# A minibinder interface with a Rhodobacterales Ig-like domain-containing protein

The target was an Ig-like domain-containing protein from Rhodobacterales, and the sequence used may represent one domain of it. Its site comprised a helix rich in glutamine and aromatic residues, the C-terminal loop that follows, and a tryptophan from a separate loop.

Target sequence: MKPRIYGMVLVAGLAAIQPVLAQAFTSRSGVRVNPVNAAVFEVVPRSGGGGDLYWCGAADYAQRALKASWQARVYVARAMGPSETMNKRSAVQFTLDPQAAGITPTESSLSINSMKVGESMTVQQGFYYCQKQVPF

Starting minibinder, 92 residues: SKSKRERLKEAEKNLKELIALAALESGDAEIFLEEFKLIVEIHKNLKKVKTKKAKEMIKKLKSASYKIRDGEYKKMKEILEDILKIAEEEIA

The two are predicted to dock like this:
Amino acid sequence: MKPRIYGMVLVAGLAAIQPVLAQAFTSRSGVRVNPVNAAVFEVVPRSGGGGDLYWCGAADYAQRALKASWQARVYVARAMGPSETMNKRSAVQFTLDPQAAGITPTESSLSINSMKVGESMTVQQGFYYCQKQVPF
Amino acid sequence: SKSKRERLKEAEKNLKELIALAALESGDAEIFLEEFKLIVEIHKNLKKVKTKKAKEMIKKLKSASYKIRDGEYKKMKEILEDILKIAEEEIA
């Protein structure tokens, strides 16, 4: 039994390569964004919010924490539901890699509040919704 | 407080700056933030003008903001140039 435990220690060297930026994150809009697993992260608003907060938080995390390009797509991996990472009633989960997250991409809704699994937009498009001063 | 003509001249100045940014055809975050700063200032001035032409310019400005969102900088520039022409005509 002890040699199998030491085999796990040898894998610890790969753990030192883990990106530090994949940890806790507060977006430009002030929402928390937390990893759920290697492929999926969740956006957790403080007290609720519309699709603008979710897409902004997902895009900001993708760009700044995950170093995704402007043109990378961010997909809804789980619709609105309780947070899995915090004691909050509402969260939406996202992925940059729908295959790794086990979801099927779908056509985007006309409404940013839809939050259906497989809907997506680019990082650039999501960052647009971070602009709280936009008057339209 | 500012006159309608002064607000149109400020909007014209900001439109020219925004057109110059659109001509860069770049989507980096700093340019994006500056573009939205200019949009906010243009809208703020045009909203106070309250003419039929100002309302038309605001509607076109909304369309231009969607072109920024989607990275369609040539179409954005075309829309902004249309707005600028209307503003220059109303100033004259």
């Amino acid at each position: 039994m002890k040699p199998r435990i030491y085999g796990m220690v040898l894998v610890a060297g790969l753990a030192a390569i883990q990106p530090v930026l994949a940890q806790a994150f507060t977006s430009r809009s002030g929402v928390r964004v937390n990893p759920v697993n290697a492929a999926v992260f969740e956006v957790v608003p403080r007290s609720g919010g519309g699709g603008d907060l979710y897409w902004c938080g997902a895009a900001d995390y993708a760009q700044r924490a995950l170093k995704a390009s402007w043109q990378a797509r961010v997909y809804v991996a789980r619709a609105m539901g309780p947070s899995e990472t915090m004691n909050k009633r509402s969260a939406v989960q996202f992925t940059l890699d729908p295959q790794a997250a086990g979801i099927t991409p779908t056509e985007s809704s006309l409404s940013i509040n839809s939050m259906k699994v497989g809907e997506s937009m680019t990082v650039q498009q999501g960052f647009y919704y971070c602009q709280k001063q936009v008057p339209f | 407080s500012k006159s309608k003509r002064e607000r149109l001249k400020e909007a014209e100045k900001n439109l020219k700056e925004l057109i110059a940014l659109a001509a860069l055809e770049s989507g980096d975050a700093e340019i994006f933030l500056e573009e939205f700063k200019l949009i906010v200032e243009i809208h703020k001035n045009l909203k106070k003008v309250k003419t039929k032409k100002a309302k038309e310019m605001i509607k076109k400005l909304k369309s231009a903001s969607y072109k920024i969102r989607d990275g369609e900088y040539k179409k954005m520039k075309e829309i902004l140039e249309d707005i600028l022409k209307i503003a220059e005509e109303e100033i004259a």

The binder met the site mainly through its helices 2 and 3, which faced target residues Gln124 to Phe136, while the start of helix 2 lay against target Trp70. All structures and binding outcomes described here were predicted computationally, and none was measured. Each design was made by mutating the baseline, meaning the best binder up to that point, and was compared with it.

## Helices 2 and 3 along the target's C-terminal segment

Phe36Ile replaced a helix 2 ring that lay against target Tyr128, Gln131 and Val134. The variant was predicted to form a far tighter complex than the starting design and became the baseline. Ile36 kept those partners and also reached target Gln133, suggesting that a compact, branched side chain fitted better where the target's helix gave way to its loop.

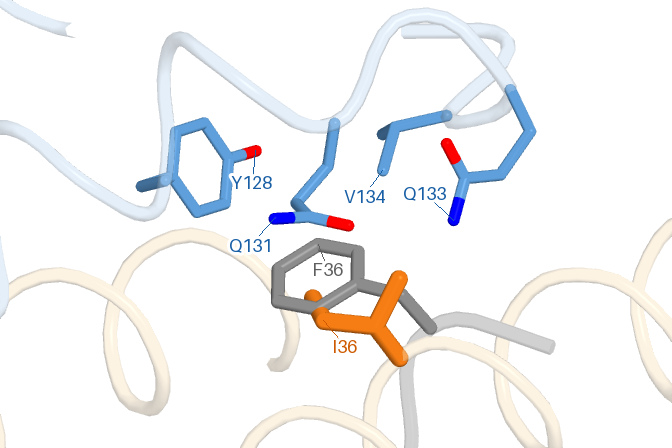
Phe36Ile is shown with the old side chain in gray, the new one in orange, and target Tyr128, Gln131, Gln133 and Val134 in blue. Each close-up shows one of several predicted models, with close polar atoms joined by dashes; the discussion ignores those that don't recur across predictions.

Lys37Arg altered the next residue of helix 2, which had no consistent contact with the target. Following this mutation, the binder was predicted to bind more strongly, and Arg37 was carried forward. The arginine kept the positive charge and likewise formed no lasting contact, so the contacts did not explain the gain.

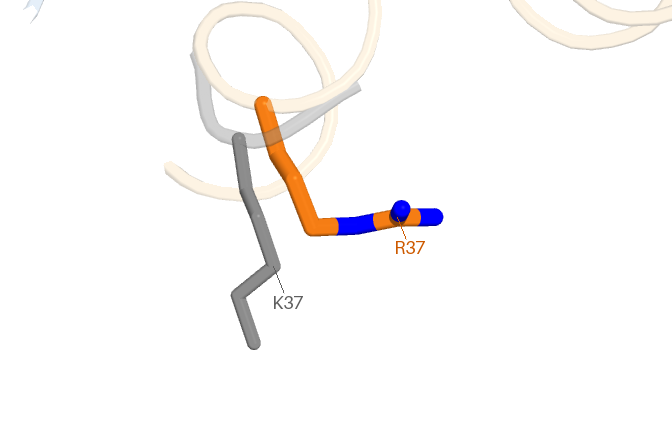
Lys37Arg is shown with no target residue near enough to be drawn.

Leu61Pro changed a helix 3 residue that rested on target Phe136. The prediction flagged a possible loss of affinity, and Leu61 was retained. Pro61 only grazed Phe136, while binder Phe32 lost target Gln131 and binder Ile36 lost target Gln133 and Val134. New contacts, including a salt bridge from binder Glu30 to target Arg28, evidently did not compensate. Proline lacks the amide hydrogen needed for helical hydrogen bonding and may have distorted helix 3, shifting the interface.

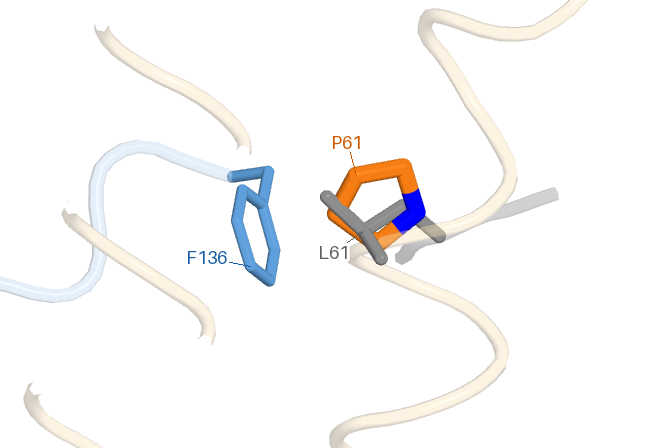
Leu61Pro is shown beside target Phe136.

Ile36Arg+His43Tyr+Ser65Ile involved both helices. Ile36 had touched target Tyr128, Gln131, Gln133 and Val134, and His43 had lain against target Pro135 and Phe136. On helix 3, Ser65 had contacted target Tyr128 and Phe136, with a hydrogen bond to the tyrosine. The complex was predicted to be far weaker than that of the baseline, which was kept. The binder could not be placed reliably. Burying an arginine or crowding the target's rings could have been responsible, but the individual effects were not separable.

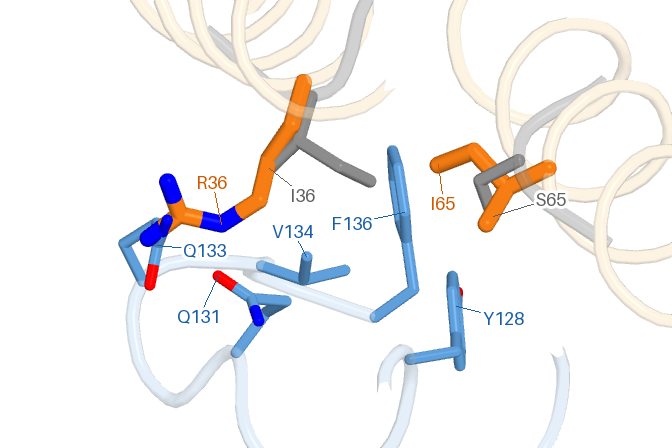
Ile36Arg and Ser65Ile are laid onto the earlier design's pose, with target Tyr128, Gln131, Gln133, Val134 and Phe136.

Lys62Ile replaced another helix 3 neighbor of target Phe136. With this mutation, modelled binding was much weaker, and Lys62 stayed. Ile62 still touched Phe136, but binder Leu61 no longer did, and binder Ile36 lost target Gln133. The flexible methylene chain of lysine may have accommodated the terminal ring in a way that a stiffer side chain could not.

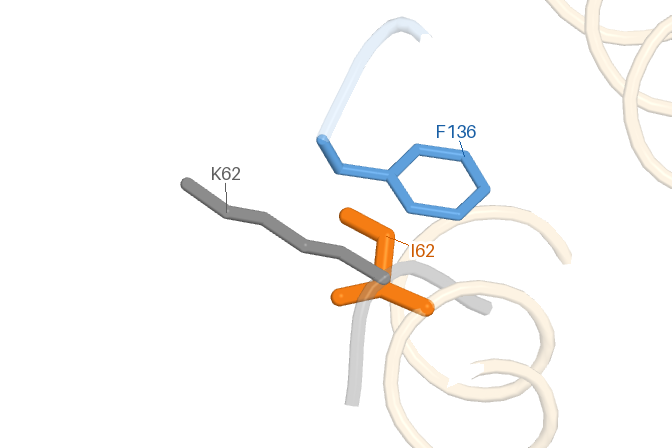
Lys62Ile is shown next to target Phe136.

Ser65Phe exchanged the small residue that touched target Phe136 and hydrogen-bonded to target Tyr128 for an aromatic one. The calculation pointed to a large loss of affinity, and the baseline was unchanged. No dependable binding geometry emerged, plausibly because the space beside the two target rings could not hold a third.

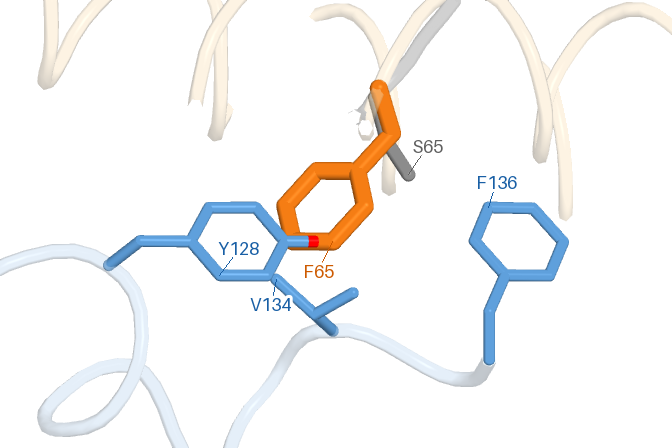
Ser65Phe is superimposed on the earlier design's pose, with target Tyr128, Val134 and Phe136.

Ile36Tyr placed a phenol where isoleucine had met target Tyr128, Gln131, Gln133 and Val134. This variant was computed to bind far less tightly than the baseline and was set aside. Tyr36 had the same partners as the original phenylalanine and, like it, missed Gln133, although binder Val40 gained target Val134. The position seemed to suit a compact aliphatic group better than a ring.

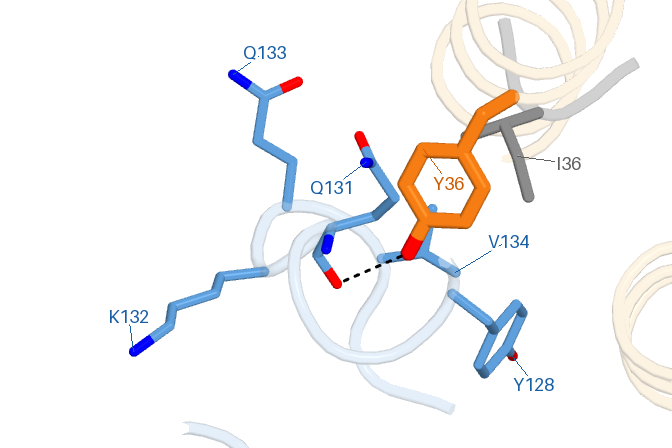
Ile36Tyr is shown among target Tyr128, Gln131, Lys132, Gln133 and Val134.

## Around the target helix at Phe127 and Tyr128

Phe32Ser+Val40Phe+Gly71Leu altered helix 2 and the loop after helix 3. Phe32 had nestled among target Trp70, Gln124, Phe127, Tyr128 and Gln131, Val40 had touched target Gln133, and Gly71 had just brushed target Gln124. After these mutations, the binder was expected to bind much more weakly, and none was kept. Its position on the target was uncertain. Removing a ring from an aromatic cluster was a plausible cause, though the added bulk at positions 40 and 71 could also have contributed.

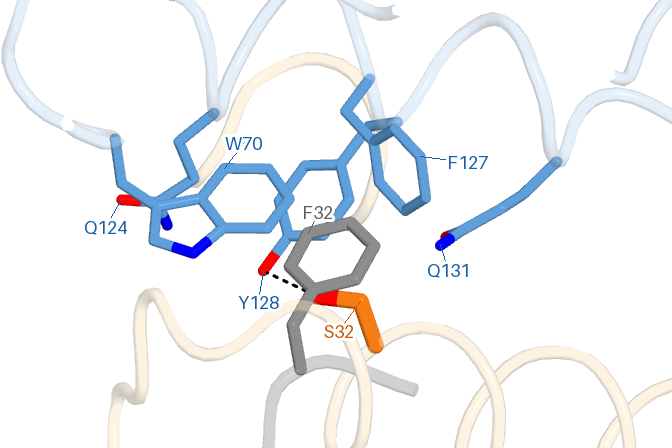
Phe32Ser is shown with target Trp70, Gln124, Phe127, Tyr128 and Gln131.

Val40Lys+Ile58Leu+Ser65Val changed the valine on target Gln133, a helix 3 isoleucine at the fringe of target Phe136, and the serine beside target Tyr128 and Phe136. A large drop in predicted affinity was flagged, and the baseline stood. Lys40 kept Gln133 and hydrogen-bonded to the backbone of target Lys132, Leu58 remained marginal, and Val65 touched both rings without the serine's hydrogen bond. Binder Ile36 lost target Gln133 and Val134, and binder Tyr66 lost target Tyr128. Poorer packing along the target loop may have outweighed the new bond, but no single mutation could be blamed.

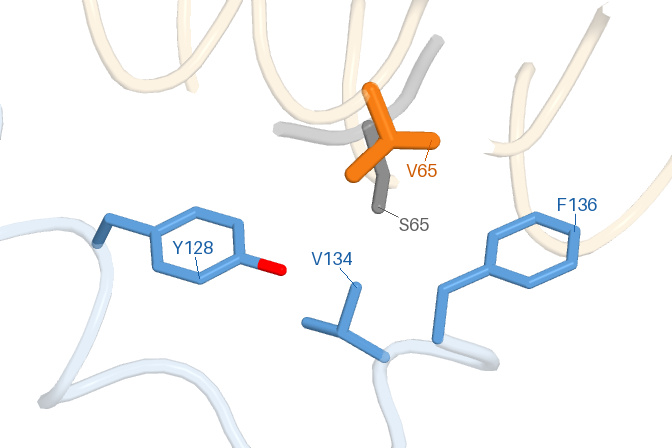
Ser65Val is shown beside target Tyr128, Val134 and Phe136.

Leu33His+Lys62Gly+Arg69Asn replaced a helix 2 leucine on target Phe127, the lysine on target Phe136, and a helix 3 arginine that lay across target Gln125, Tyr128 and Tyr129 and hydrogen-bonded to the last. The modelled complex was far weaker than that of the baseline, and the design was dropped. No trustworthy arrangement was obtained. Each mutation probably reduced the nonpolar surface offered to a target ring, and glycine may also have loosened helix 3.

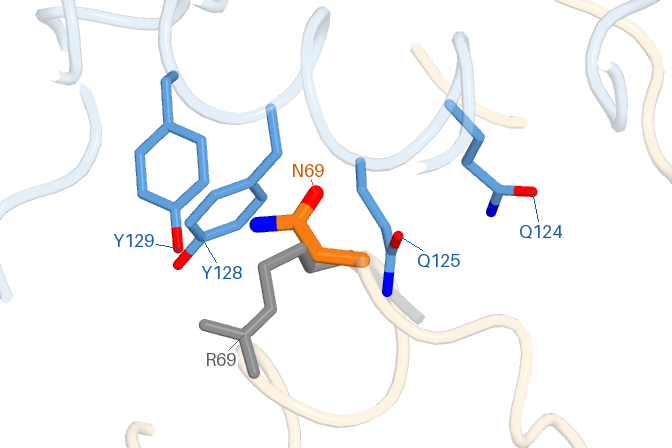
Arg69Asn is laid onto the earlier design's pose, with target Gln124, Gln125, Tyr128 and Tyr129.

Ser65Asp put a carboxylate in place of the hydroxyl that bonded to target Tyr128, next to target Phe136. Following this mutation, predicted binding was much weaker, so the baseline remained. The binder again had no well-defined placement. Aspartate is fairly small, so the likely difficulty was stripping water from a charge between aromatic rings.

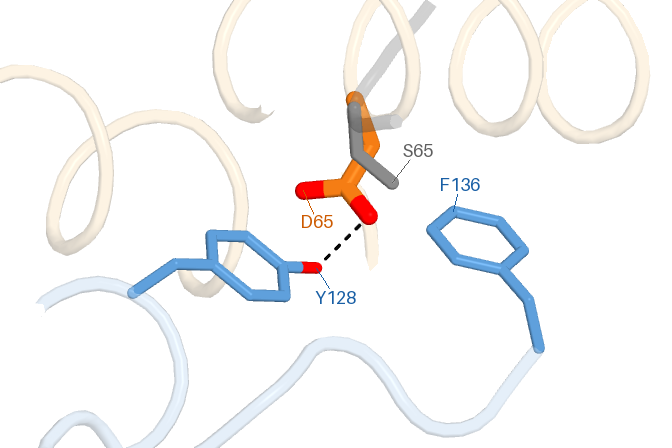
Ser65Asp is shown with target Tyr128 and Phe136.

Glu6Lys+Ser65Val+Ile68Leu changed a helix 1 glutamate with no regular target contact, the serine beside target Tyr128 and Phe136, and a helix 3 isoleucine with a backbone hydrogen bond to target Gln124. The prediction flagged a possible gain in affinity, and all three mutations entered the baseline. Lys6 found no stable partner, Leu68 preserved the backbone bond, and Val65 lay against both rings without a hydrogen bond. Binder Ile36 and Tyr66 both lost target Tyr128. A small nonpolar residue may have suited the aromatic surroundings of position 65, but Ser65Val had also appeared in a design predicted to bind far more weakly. The result showed that the serine's hydrogen bond was dispensable here without identifying the source of the gain.

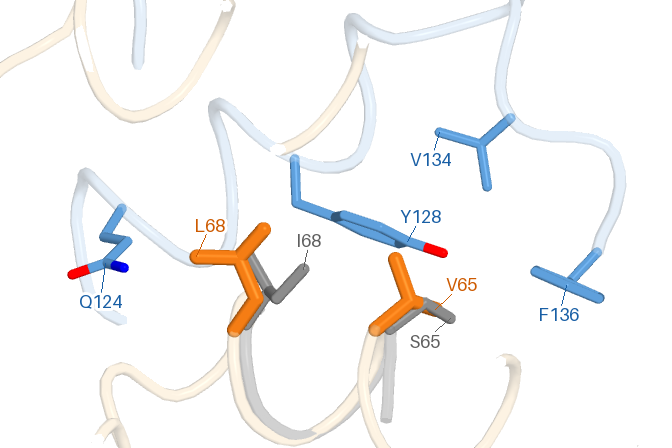
Ser65Val and Ile68Leu are shown with target Gln124, Tyr128, Val134 and Phe136.

## The contact helices and their periphery

Gly27Asp+Ile36Phe+Thr51Ser altered a loop glycine with a backbone hydrogen bond to target Trp70, the isoleucine on target Gln131, Gln133 and Val134, and a loop threonine with no persistent contact. The variant was predicted to bind less tightly than the baseline and was not carried forward. Asp27 touched Trp70 without the backbone bond and hydrogen-bonded to target Gln71, while Ser51 remained unengaged. Phe36 kept the isoleucine's partners and added target Tyr128 and Pro135. Binder Ala29 gained target Phe127, but binder Val40 lost target Gln133. The outcome agreed with the earlier preference for isoleucine at position 36 despite the ring's wider reach, although the loop mutations may have shared responsibility.

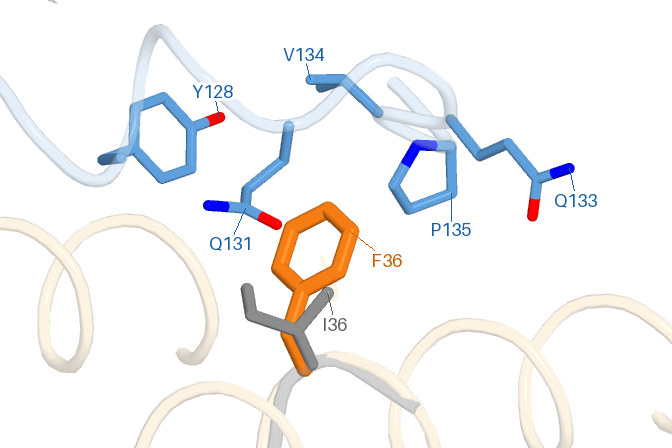
Ile36Phe is shown among target Tyr128, Gln131, Gln133, Val134 and Pro135.

Lys62Tyr introduced a ring where lysine had rested on target Phe136. After this mutation, the binder was computed to bind far more weakly, and Lys62 was retained. No reliable model of the contacts resulted. Together with the isoleucine and glycine variants, this suggested that the position favored a long, flexible side chain, or perhaps a positive charge near the end of the target chain.

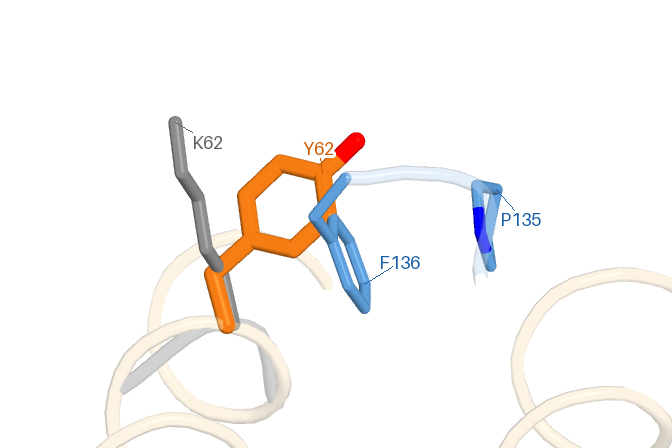
Lys62Tyr is superimposed on the earlier design's pose, with target Pro135 and Phe136.

Leu68His changed the helix 3 residue that made a backbone hydrogen bond to target Gln124. The calculation signalled a large loss of affinity, and Leu68 stayed. His68 kept that bond and both touched and hydrogen-bonded to target Tyr128, which binder Ile36 also regained. However, binder Arg69 lost its packing and hydrogen bond with target Tyr129. The new polar interaction may have come at the expense of a more valuable one next door.

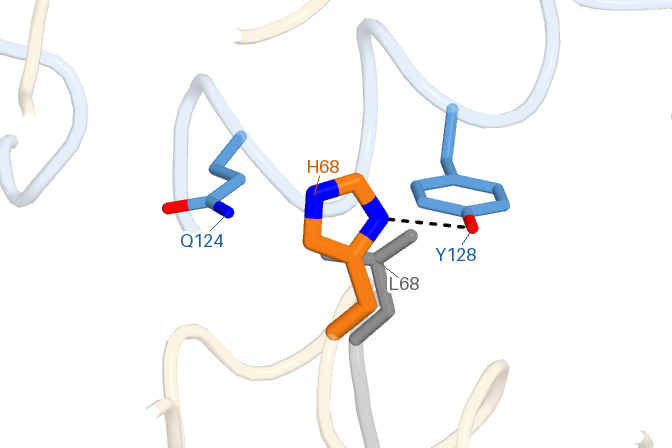
Leu68His is shown beside target Gln124 and Tyr128.

Glu10Lys reversed the charge of a helix 1 residue that had no sustained contact with the target. The complex was predicted to be about as tight as that of the baseline, and Glu10 was kept. Lys10 also stayed clear of the target, which probably explained why its charge mattered little.

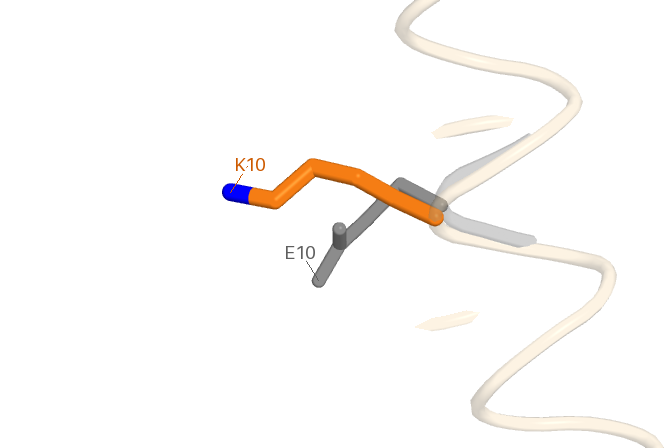
Glu10Lys is shown with no target residue close enough to appear.

## The interface as a whole

The best design overall carried Glu6Lys+Phe36Ile+Lys37Arg+Ser65Val+Ile68Leu. It was predicted to bind far more tightly than the starting design, and its interface was modelled with confidence.

Final sequence: SKSKRKRLKEAEKNLKELIALAALESGDAEIFLEEIRLIVEIHKNLKKVKTKKAKEMIKKLKSAVYKLRDGEYKKMKEILEDILKIAEEEIA

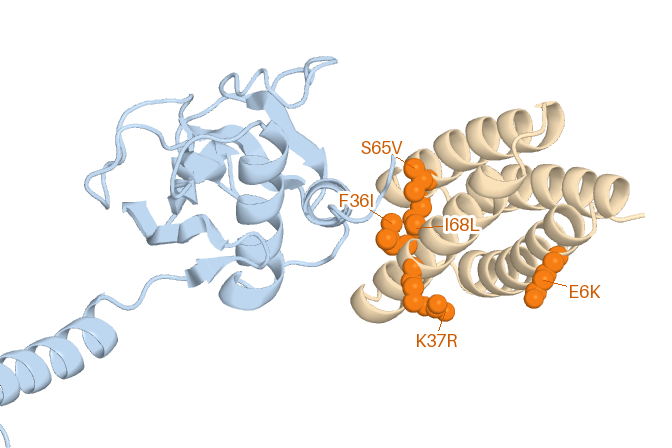
The whole final complex is shown with the target in pale blue, the binder in pale orange, and the side chains that differ from the start as orange spheres.

The predictions favored a binder that covered the target's aromatic residues with side chains of closely matched size. On helix 2, this meant Phe32 among target Trp70, Phe127 and Tyr128, Leu33 on target Phe127, and Ile36, Val40 and His43 along the target's C-terminal loop. The case for a compact, branched residue at position 36 was the clearest, since the others were changed only in combination. On helix 3, the predictions favored a helix-compatible leucine at 61 and a flexible lysine at 62 against target Phe136, a small uncharged residue such as valine or serine at 65, an aliphatic residue at 68, and an arginine at 69 reaching target Tyr129. Hydrogen bonds completed the interface, linking binder Gly27 to target Trp70, binder Leu68 and Tyr73 to target Gln124, and binder Asp70 to target Gln125. Binder Arg37 was also preferred, for no evident structural reason.

The predictions disfavored rings at binder positions 36, 62 and 65, proline at 61, isoleucine at 62, a negative charge at 65 and histidine at 68. They also gave little reward to new hydrogen bonds or salt bridges that came with the loss of existing contacts to target Tyr129 or the target's C-terminal loop.